Our target is a DUF1344 domain-containing protein from Rhodospirillales, possibly just one domain of it: MKKLITALSVFAFLGFAGAAHAAEASGRIAMADPGTSTLTLEDGTTFEVVEGVPLDGLAPGTEVTVSYEEQDGKNVATSIAPAQ

We start from this 93-residue minibinder: SKSEQELARTERIIRVLEKLISDDETELAQVQAALALIPDLGSPTAIALIAAIASLEAEITMLKPNLARDKKKRVRVIAKVARNRATGHHDNN

Predicted starting complex, target first:
């Protein structure tokens, strides 16, 4: 790869793919259980939430965006951002 | 059993955090290499790459303490599993 334009095109493609390495889901909370670190959205999607992510104050009906990874058939949430 | 399910969950979280950090470090190296090819650091392309570097470094800095915390938790959960097996106690649902 010798041409600058070609290198930038490859980088733009890789940057796009890299930005998508974590999946996102949006929806309203059906249940948030800080005792088990579990979050369920109204569409039935359920997450195991990494410890240290606050679940207190996330009430049912709150709209959130969840960043997660699928591992062993489970959705592991690494961040939760309420739609304030 | 509950303690074995807790171990599996903790190991899943650790694997996810390790993957995210590894992916971020790989992308950081790629973005840094691309920035080194840009002669005008005031160009829109260079500005976007610099912002991407800052974002990746911030994410890595945030994730590493979480990984360290979960690795310590794994030690405690392993000990819990060992105690339950030694007493013949199994936490069934």
């Amino acid at each position: 790869m010798k041409k600058l334009i070609t290198a930038l095109s490859v980088f733009a493609f890789l940057g796009f793919a890299g930005a998508a390495h974590a999946a996102e889901a949006s929806g309203r909370i059906a249940m948030a259980d800080p005792g088990t670190s579990t979050l369920t959205l109204e569409d039935g999607t359920t997450f195991e939430v990494v410890e240290g992510v606050p679940l207190d104050g996330l009430a049912p009906g709150t709209e959130v965006t969840v960043s997660y990874e699928e591992q062993d058939g489970k959705n592991v949430a690494t961040s939760i951002a309420p739609a304030q | 059993s509950k303690s074995e399910q807790e171990l599996a969950r903790t190991e899943r979280i650790i694997r996810v955090l390790e993957k995210l950090i590894s992916d971020d470090e790989t992308e950081l190296a790629q973005v840094q290499a691309a920035l080194a090819l840009i002669p005008d650091l005031g160009s829109p392309t260079a500005i976007a790459l610099i912002a991407a570097i800052a974002s990746l470094e911030a994410e890595i800095t945030m994730l590493k303490p979480n990984l360290a915390r979960d690795k310590k938790k794994r030690v405690r959960v392993i000990a819990k599993v060992a105690r339950n097996r030694a007493t013949g106690h199994h936490d069934n649902n």

The site is rich in acidic side chains. From the binder's first helix, R12, R15 and K19 form salt bridges with the target's E48, D72 and E69, respectively. Between these charges, binder I13 and L17 rest on target V50, while binder V16 lies against target E69, Q71 and V76. From the second helix, K73 pairs with the target's E51.

Every structure and binding effect we discuss is predicted by computer, not measured at the bench. Each round makes its swaps in the running best binder.

We begin with A34M, at a first-helix alanine with no lasting target contact. Predicted binding after the swap is about the same. Methionine reaches the target's F13, to no evident advantage, so alanine stays.

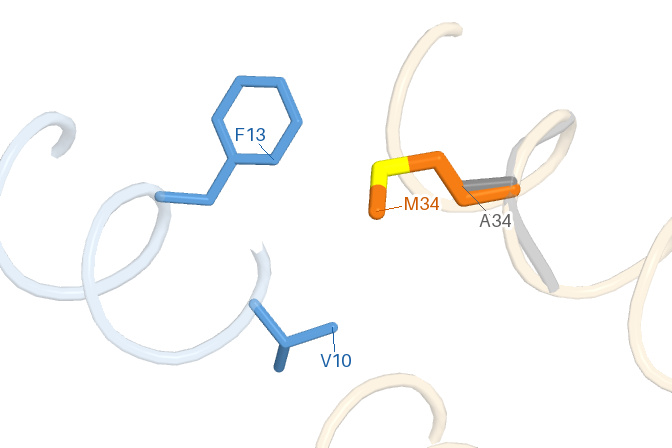
A34M near target V10 and F13, with the old binder overlaid on the new pose and, as in all close-ups, the old side chain gray, the new one orange and target residues blue. In every panel, a dashed line is a polar contact in that particular model; only those that persist from model to model count as bonds in the text.

Next is L49M, in the second helix, where leucine has no steady partner on the target. As far as predicted binding goes, it is neutral. The pose shifts, but methionine finds no partner either, and we keep leucine.

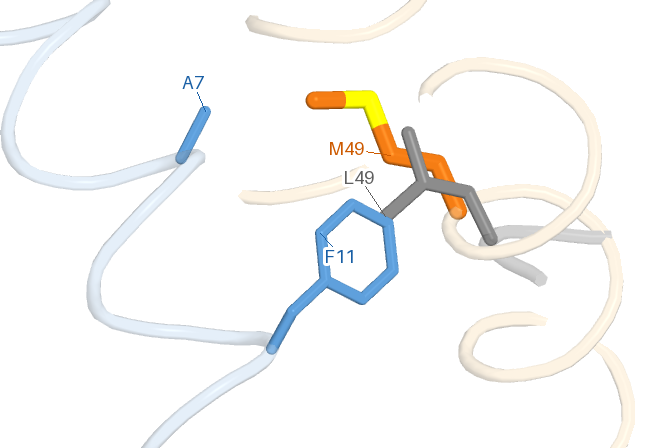
L49M with target A7 and F11.

R12Y replaces the arginine that pairs with target E48 and leans on Q71, D72 and K74. Against the running best, the prediction is weaker. No reliable pose emerges, plausibly because tyrosine lacks the positive charge this acidic patch favors. Arginine stays.

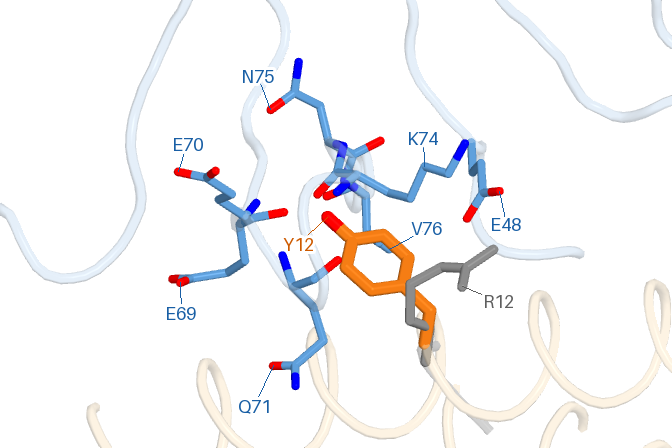
R12Y overlaid on the earlier design's pose, among target E48, E69, Q71, K74 and V76.

V16M changes the valine nestled against target E69, Q71 and V76. Modelled binding afterward is weaker, and we keep valine. The binder's placement becomes uncertain; perhaps the longer methionine overfills a space suited to a compact side chain.

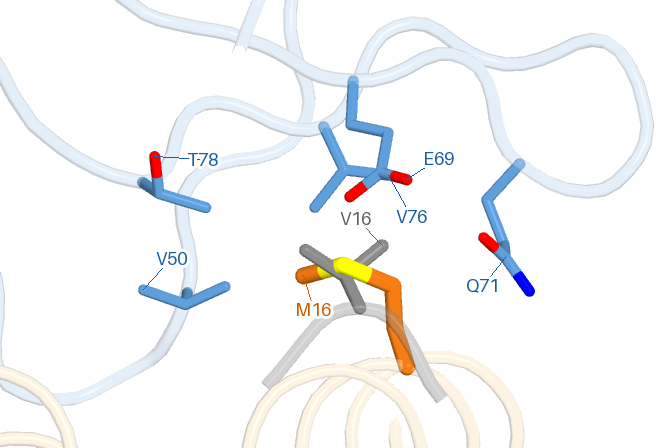
V16M with target V50, E69, Q71, V76 and T78.

I38H alters a loop residue with no regular target contact. For computed binding, it is neutral. The pose moves, yet histidine also stays off the target, and the swap is dropped.

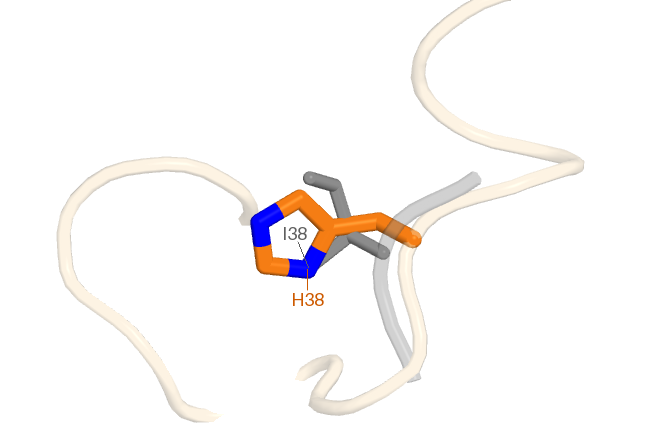
I38H, with the old binder overlaid on the new pose and no target residue close enough to draw.

A34W returns to the unengaged first-helix alanine. Compared with the running best, it is predicted to be equivalent. Even bulky tryptophan makes no stable contact, so we leave it behind.

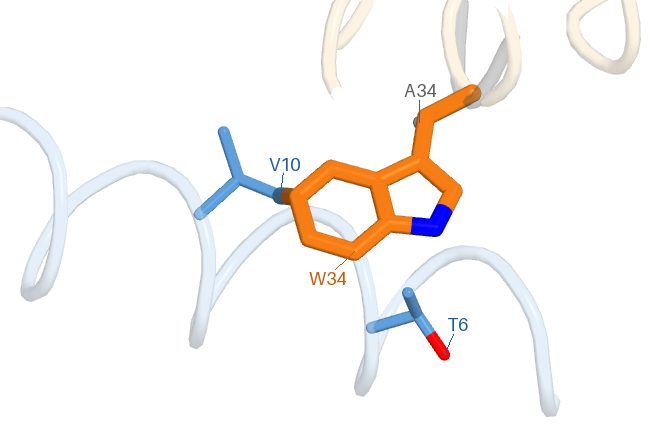
A34W near target T6 and V10, with the old binder overlaid on the new pose.

K64E reverses a second-helix charge that has no consistent target partner. Expected binding is about the same. Although the pose shifts, glutamate remains clear of the target, which probably explains the indifference. Lysine stays.

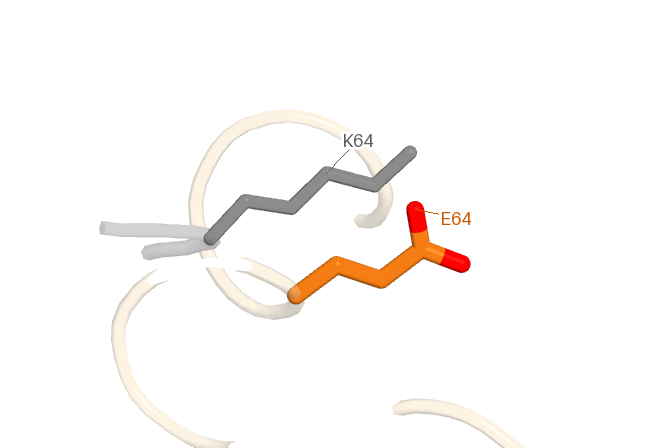
K64E, with no target residue near enough to show.

R12I again replaces the arginine bridging to target E48 and touching Q71, D72 and K74. For predicted binding, it is detrimental and is dropped. As with tyrosine, no dependable pose appears, suggesting that a hydrophobic side chain cannot stand in for this charge.

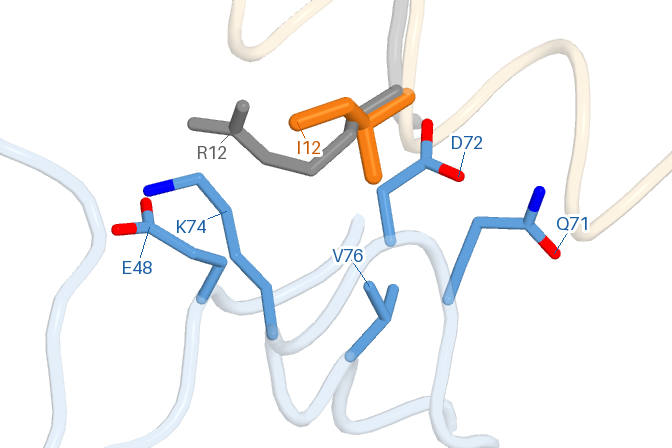
R12I with target E48, Q71, D72, K74 and V76.

N66L changes a second-helix asparagine that makes no steady target contact. Against the running best, the prediction is stronger. Leucine settles onto the target's V50 and G52, probably extending the nonpolar patch that binder I13 and L17 already cover. We carry it forward.

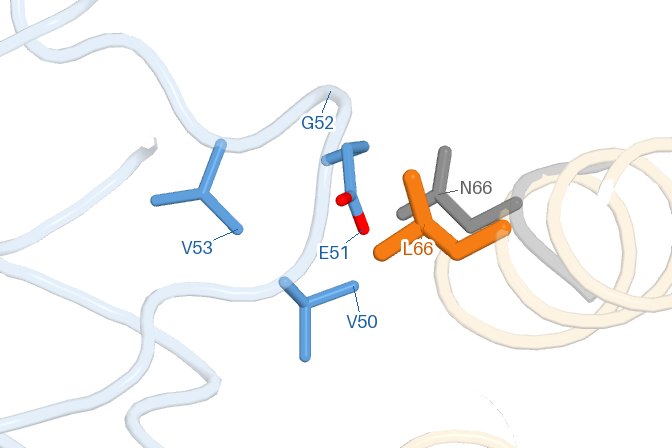
N66L beside target V50, E51, G52 and V53.

One helical turn away, M62R replaces a methionine with no lasting hold on the target. Predicted binding is much stronger. Arginine hydrogen-bonds to the backbone of target T78, likely anchoring the second helix, and its charge may also suit the acidic surface. R62 joins L66 in the running best.

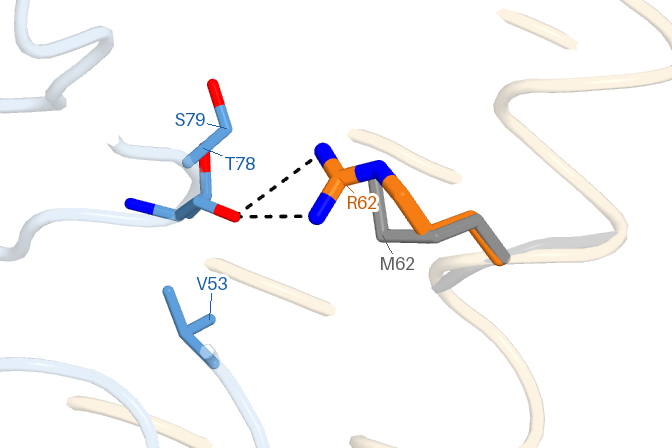
M62R with target V53, T78 and S79.

Now we combine R12V and A34L. R12 currently bridges to target E48 and D72 and lies against Q71, K74 and V76, while A34 remains unengaged. For modelled binding, the pair is severely detrimental, and neither swap is kept.

Valine touches only target Q71 and D72, and leucine meets target F11. Binder R9 picks up a salt bridge to target E48, but loses its packing there and its hydrogen bond to the T36 backbone. The swaps are not separated here, though the earlier rounds make the loss of R12 the likelier cause.

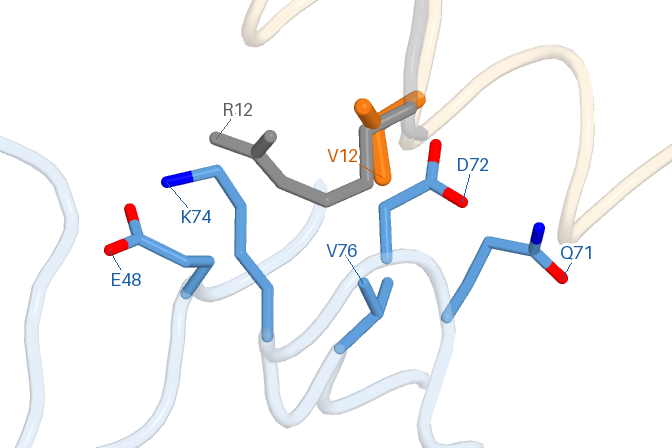
R12V among target E48, Q71, D72, K74 and V76.

E27M changes a first-helix glutamate that only grazes target F13 and A17. Relative to the running best, it is computed to be equivalent. Methionine rests on F13, and binder L20 gains contact with target E69, but neither brings a clear benefit. We pass it over.

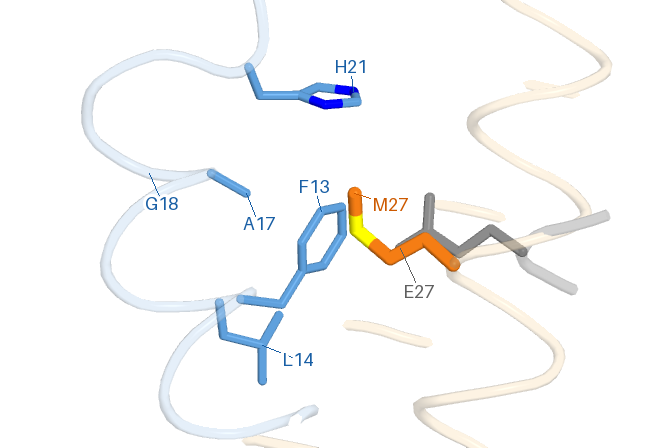
E27M with target F13, L14, A17, G18 and H21.

E27D shortens that same lightly engaged glutamate. Predicted binding is about the same. Aspartate hydrogen-bonds to and leans on target H21, which binder D23 now touches too. These contacts seem to count for little, and we set the swap aside.

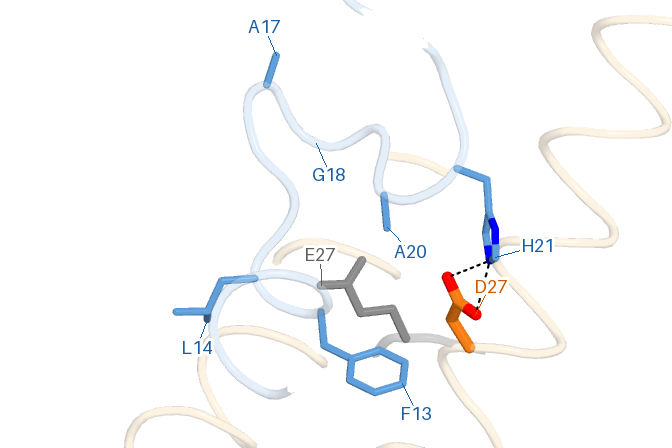
E27D near target F13, L14, A17 and H21.

E27Q and D70N together turn two acids into amides. E27 brushes target F13 and A17, while D70, in the second helix, sits close to the like-charged target E51. As far as predicted binding goes, the pair is beneficial, and both swaps go forward.

Glutamine still only brushes the same residues. Asparagine touches target E51 and hydrogen-bonds to its backbone, and binder K73 now rests against E51 too. Meanwhile, binder R9 loses hydrogen bonds to the backbone of target S37 and V49, and R12 loses its packing against target D72. Relief of charge repulsion is a plausible reason for the gain, but this round alone cannot assign credit.

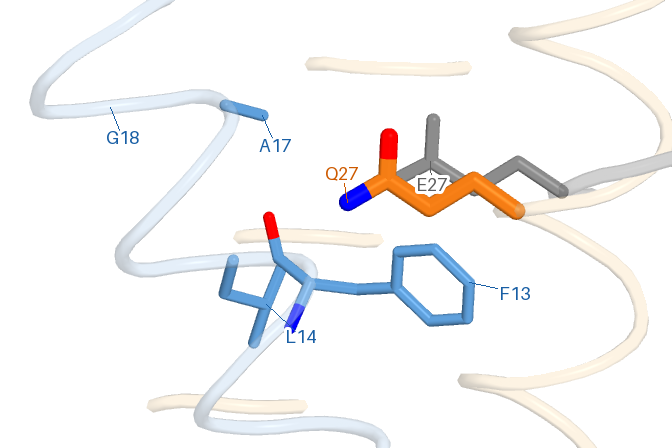
E27Q with target F13, L14, A17 and G18.

R9Y and R15W introduce aromatics into the first helix. R9 hydrogen-bonds to the target's T36 backbone and touches T36 and E48; R15 pairs with target D72. Against the running best, the prediction is weaker, so both arginines stay.

Tyrosine lies on target E48, tryptophan on Q71, and binder L20 on E69, but the old hydrogen bond and salt bridge are gone. Packing apparently fails to compensate, though we cannot tell which swap costs more.

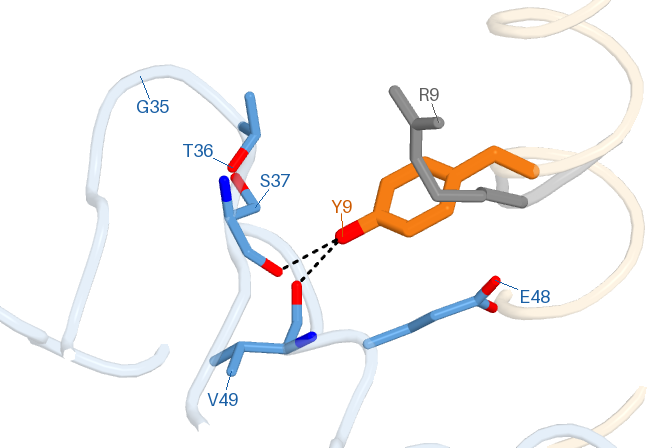
R9Y with target G35, T36, S37, E48 and V49.

Q30M replaces a first-helix glutamine resting on target F13. Expected binding is about the same. Methionine makes no sustained contact, suggesting that this touch matters little. We retain glutamine.

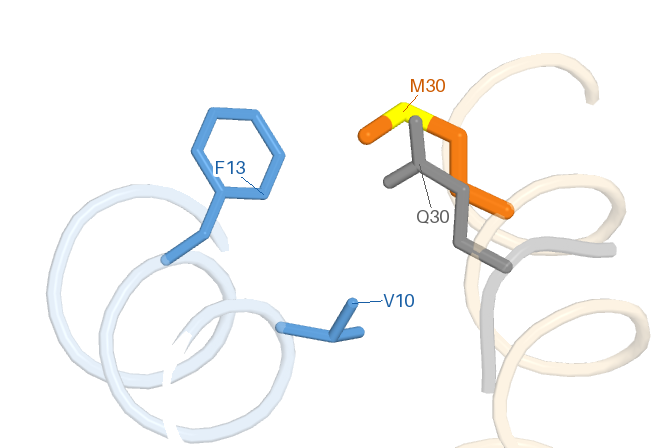
Q30M near target V10 and F13.

D23K reverses the charge of a first-helix aspartate with no steady partner. For computed binding, it is neutral. Lysine just skims target E69, perhaps too loosely to help, while binder K19 gains a hydrogen bond to target Q71. Aspartate stays.

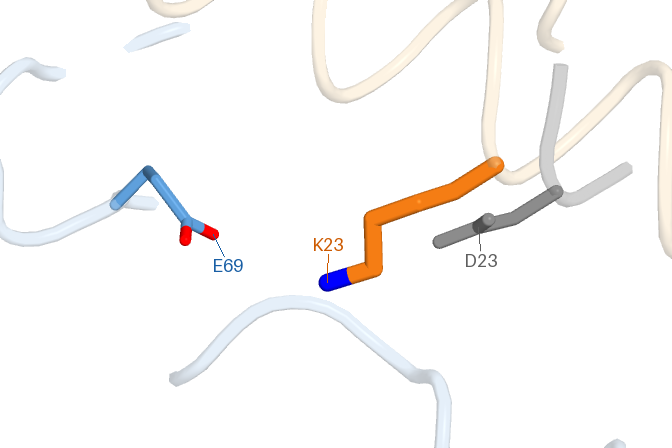
D23K beside target E69.

V31A trims a first-helix valine that has no regular target contact. Compared with the running best, it is predicted to be equivalent. Both the alanine and binder Q27 now touch target F13, again without clear reward, so valine stays.

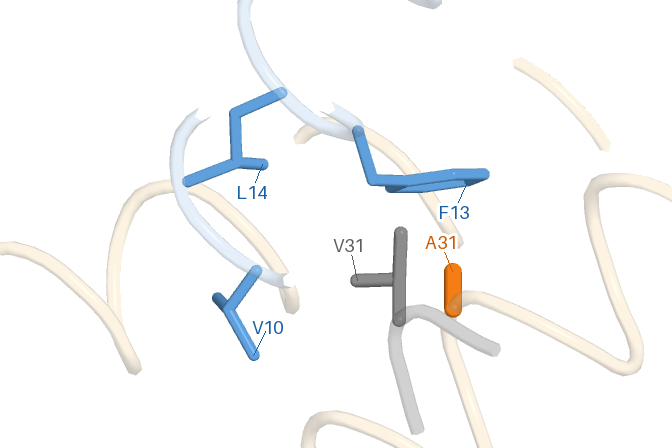
V31A with target V10, F13 and L14.

Q27E restores the original acid where glutamine grazes target F13 and A17. Predicted binding is about the same, and we keep glutamine. Glutamate touches target L14, while binder Q30 leaves F13. Because this variant holds up with N70 still in place, it points to D70N as the source of the earlier pair's gain.

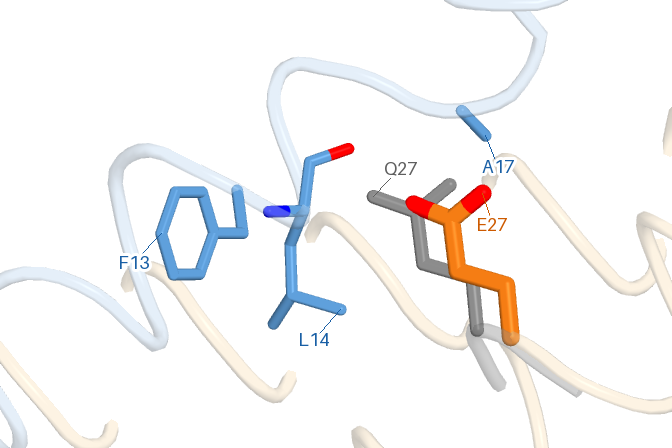
Q27E with target F13, L14 and A17.

The best design overall carries E27Q, M62R, N66L and D70N. It has a confidently modelled interface and is predicted to bind much more strongly than the start: SKSEQELARTERIIRVLEKLISDDETQLAQVQAALALIPDLGSPTAIALIAAIASLEAEITRLKPLLARNKKKRVRVIAKVARNRATGHHDNN

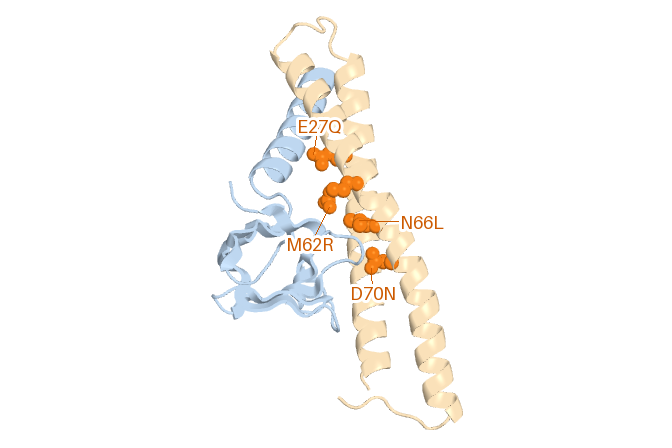
The final complex, with the target pale blue, the binder pale orange and side chains that differ from the start as orange spheres.

So what does this target want? On the binder's first helix, the predictions favor positive charges facing the target's acids, most clearly R12 against E48 and D72. They also favor keeping R9 and R15, although those were only changed together. Position 16 prefers compact valine to methionine. Binder I13 and L17 cover target V50 and K19 pairs with target E69, but these were never varied.

On the second helix, the predictions favor arginine at 62 to reach the target's T78 backbone, hydrophobic leucine at 66 over target V50 and G52, and a neutral amide at 70. That amide meets target E51 alongside the binder's positively charged R69 and K73.

They argue against nonpolar or aromatic replacements for R12, replacing R9 and R15 together with aromatics, and an acid at 70 facing target E51. Extra contacts with the target's helix around F13 bring no clear predicted gain, so a new contact alone is not enough reason to keep a swap.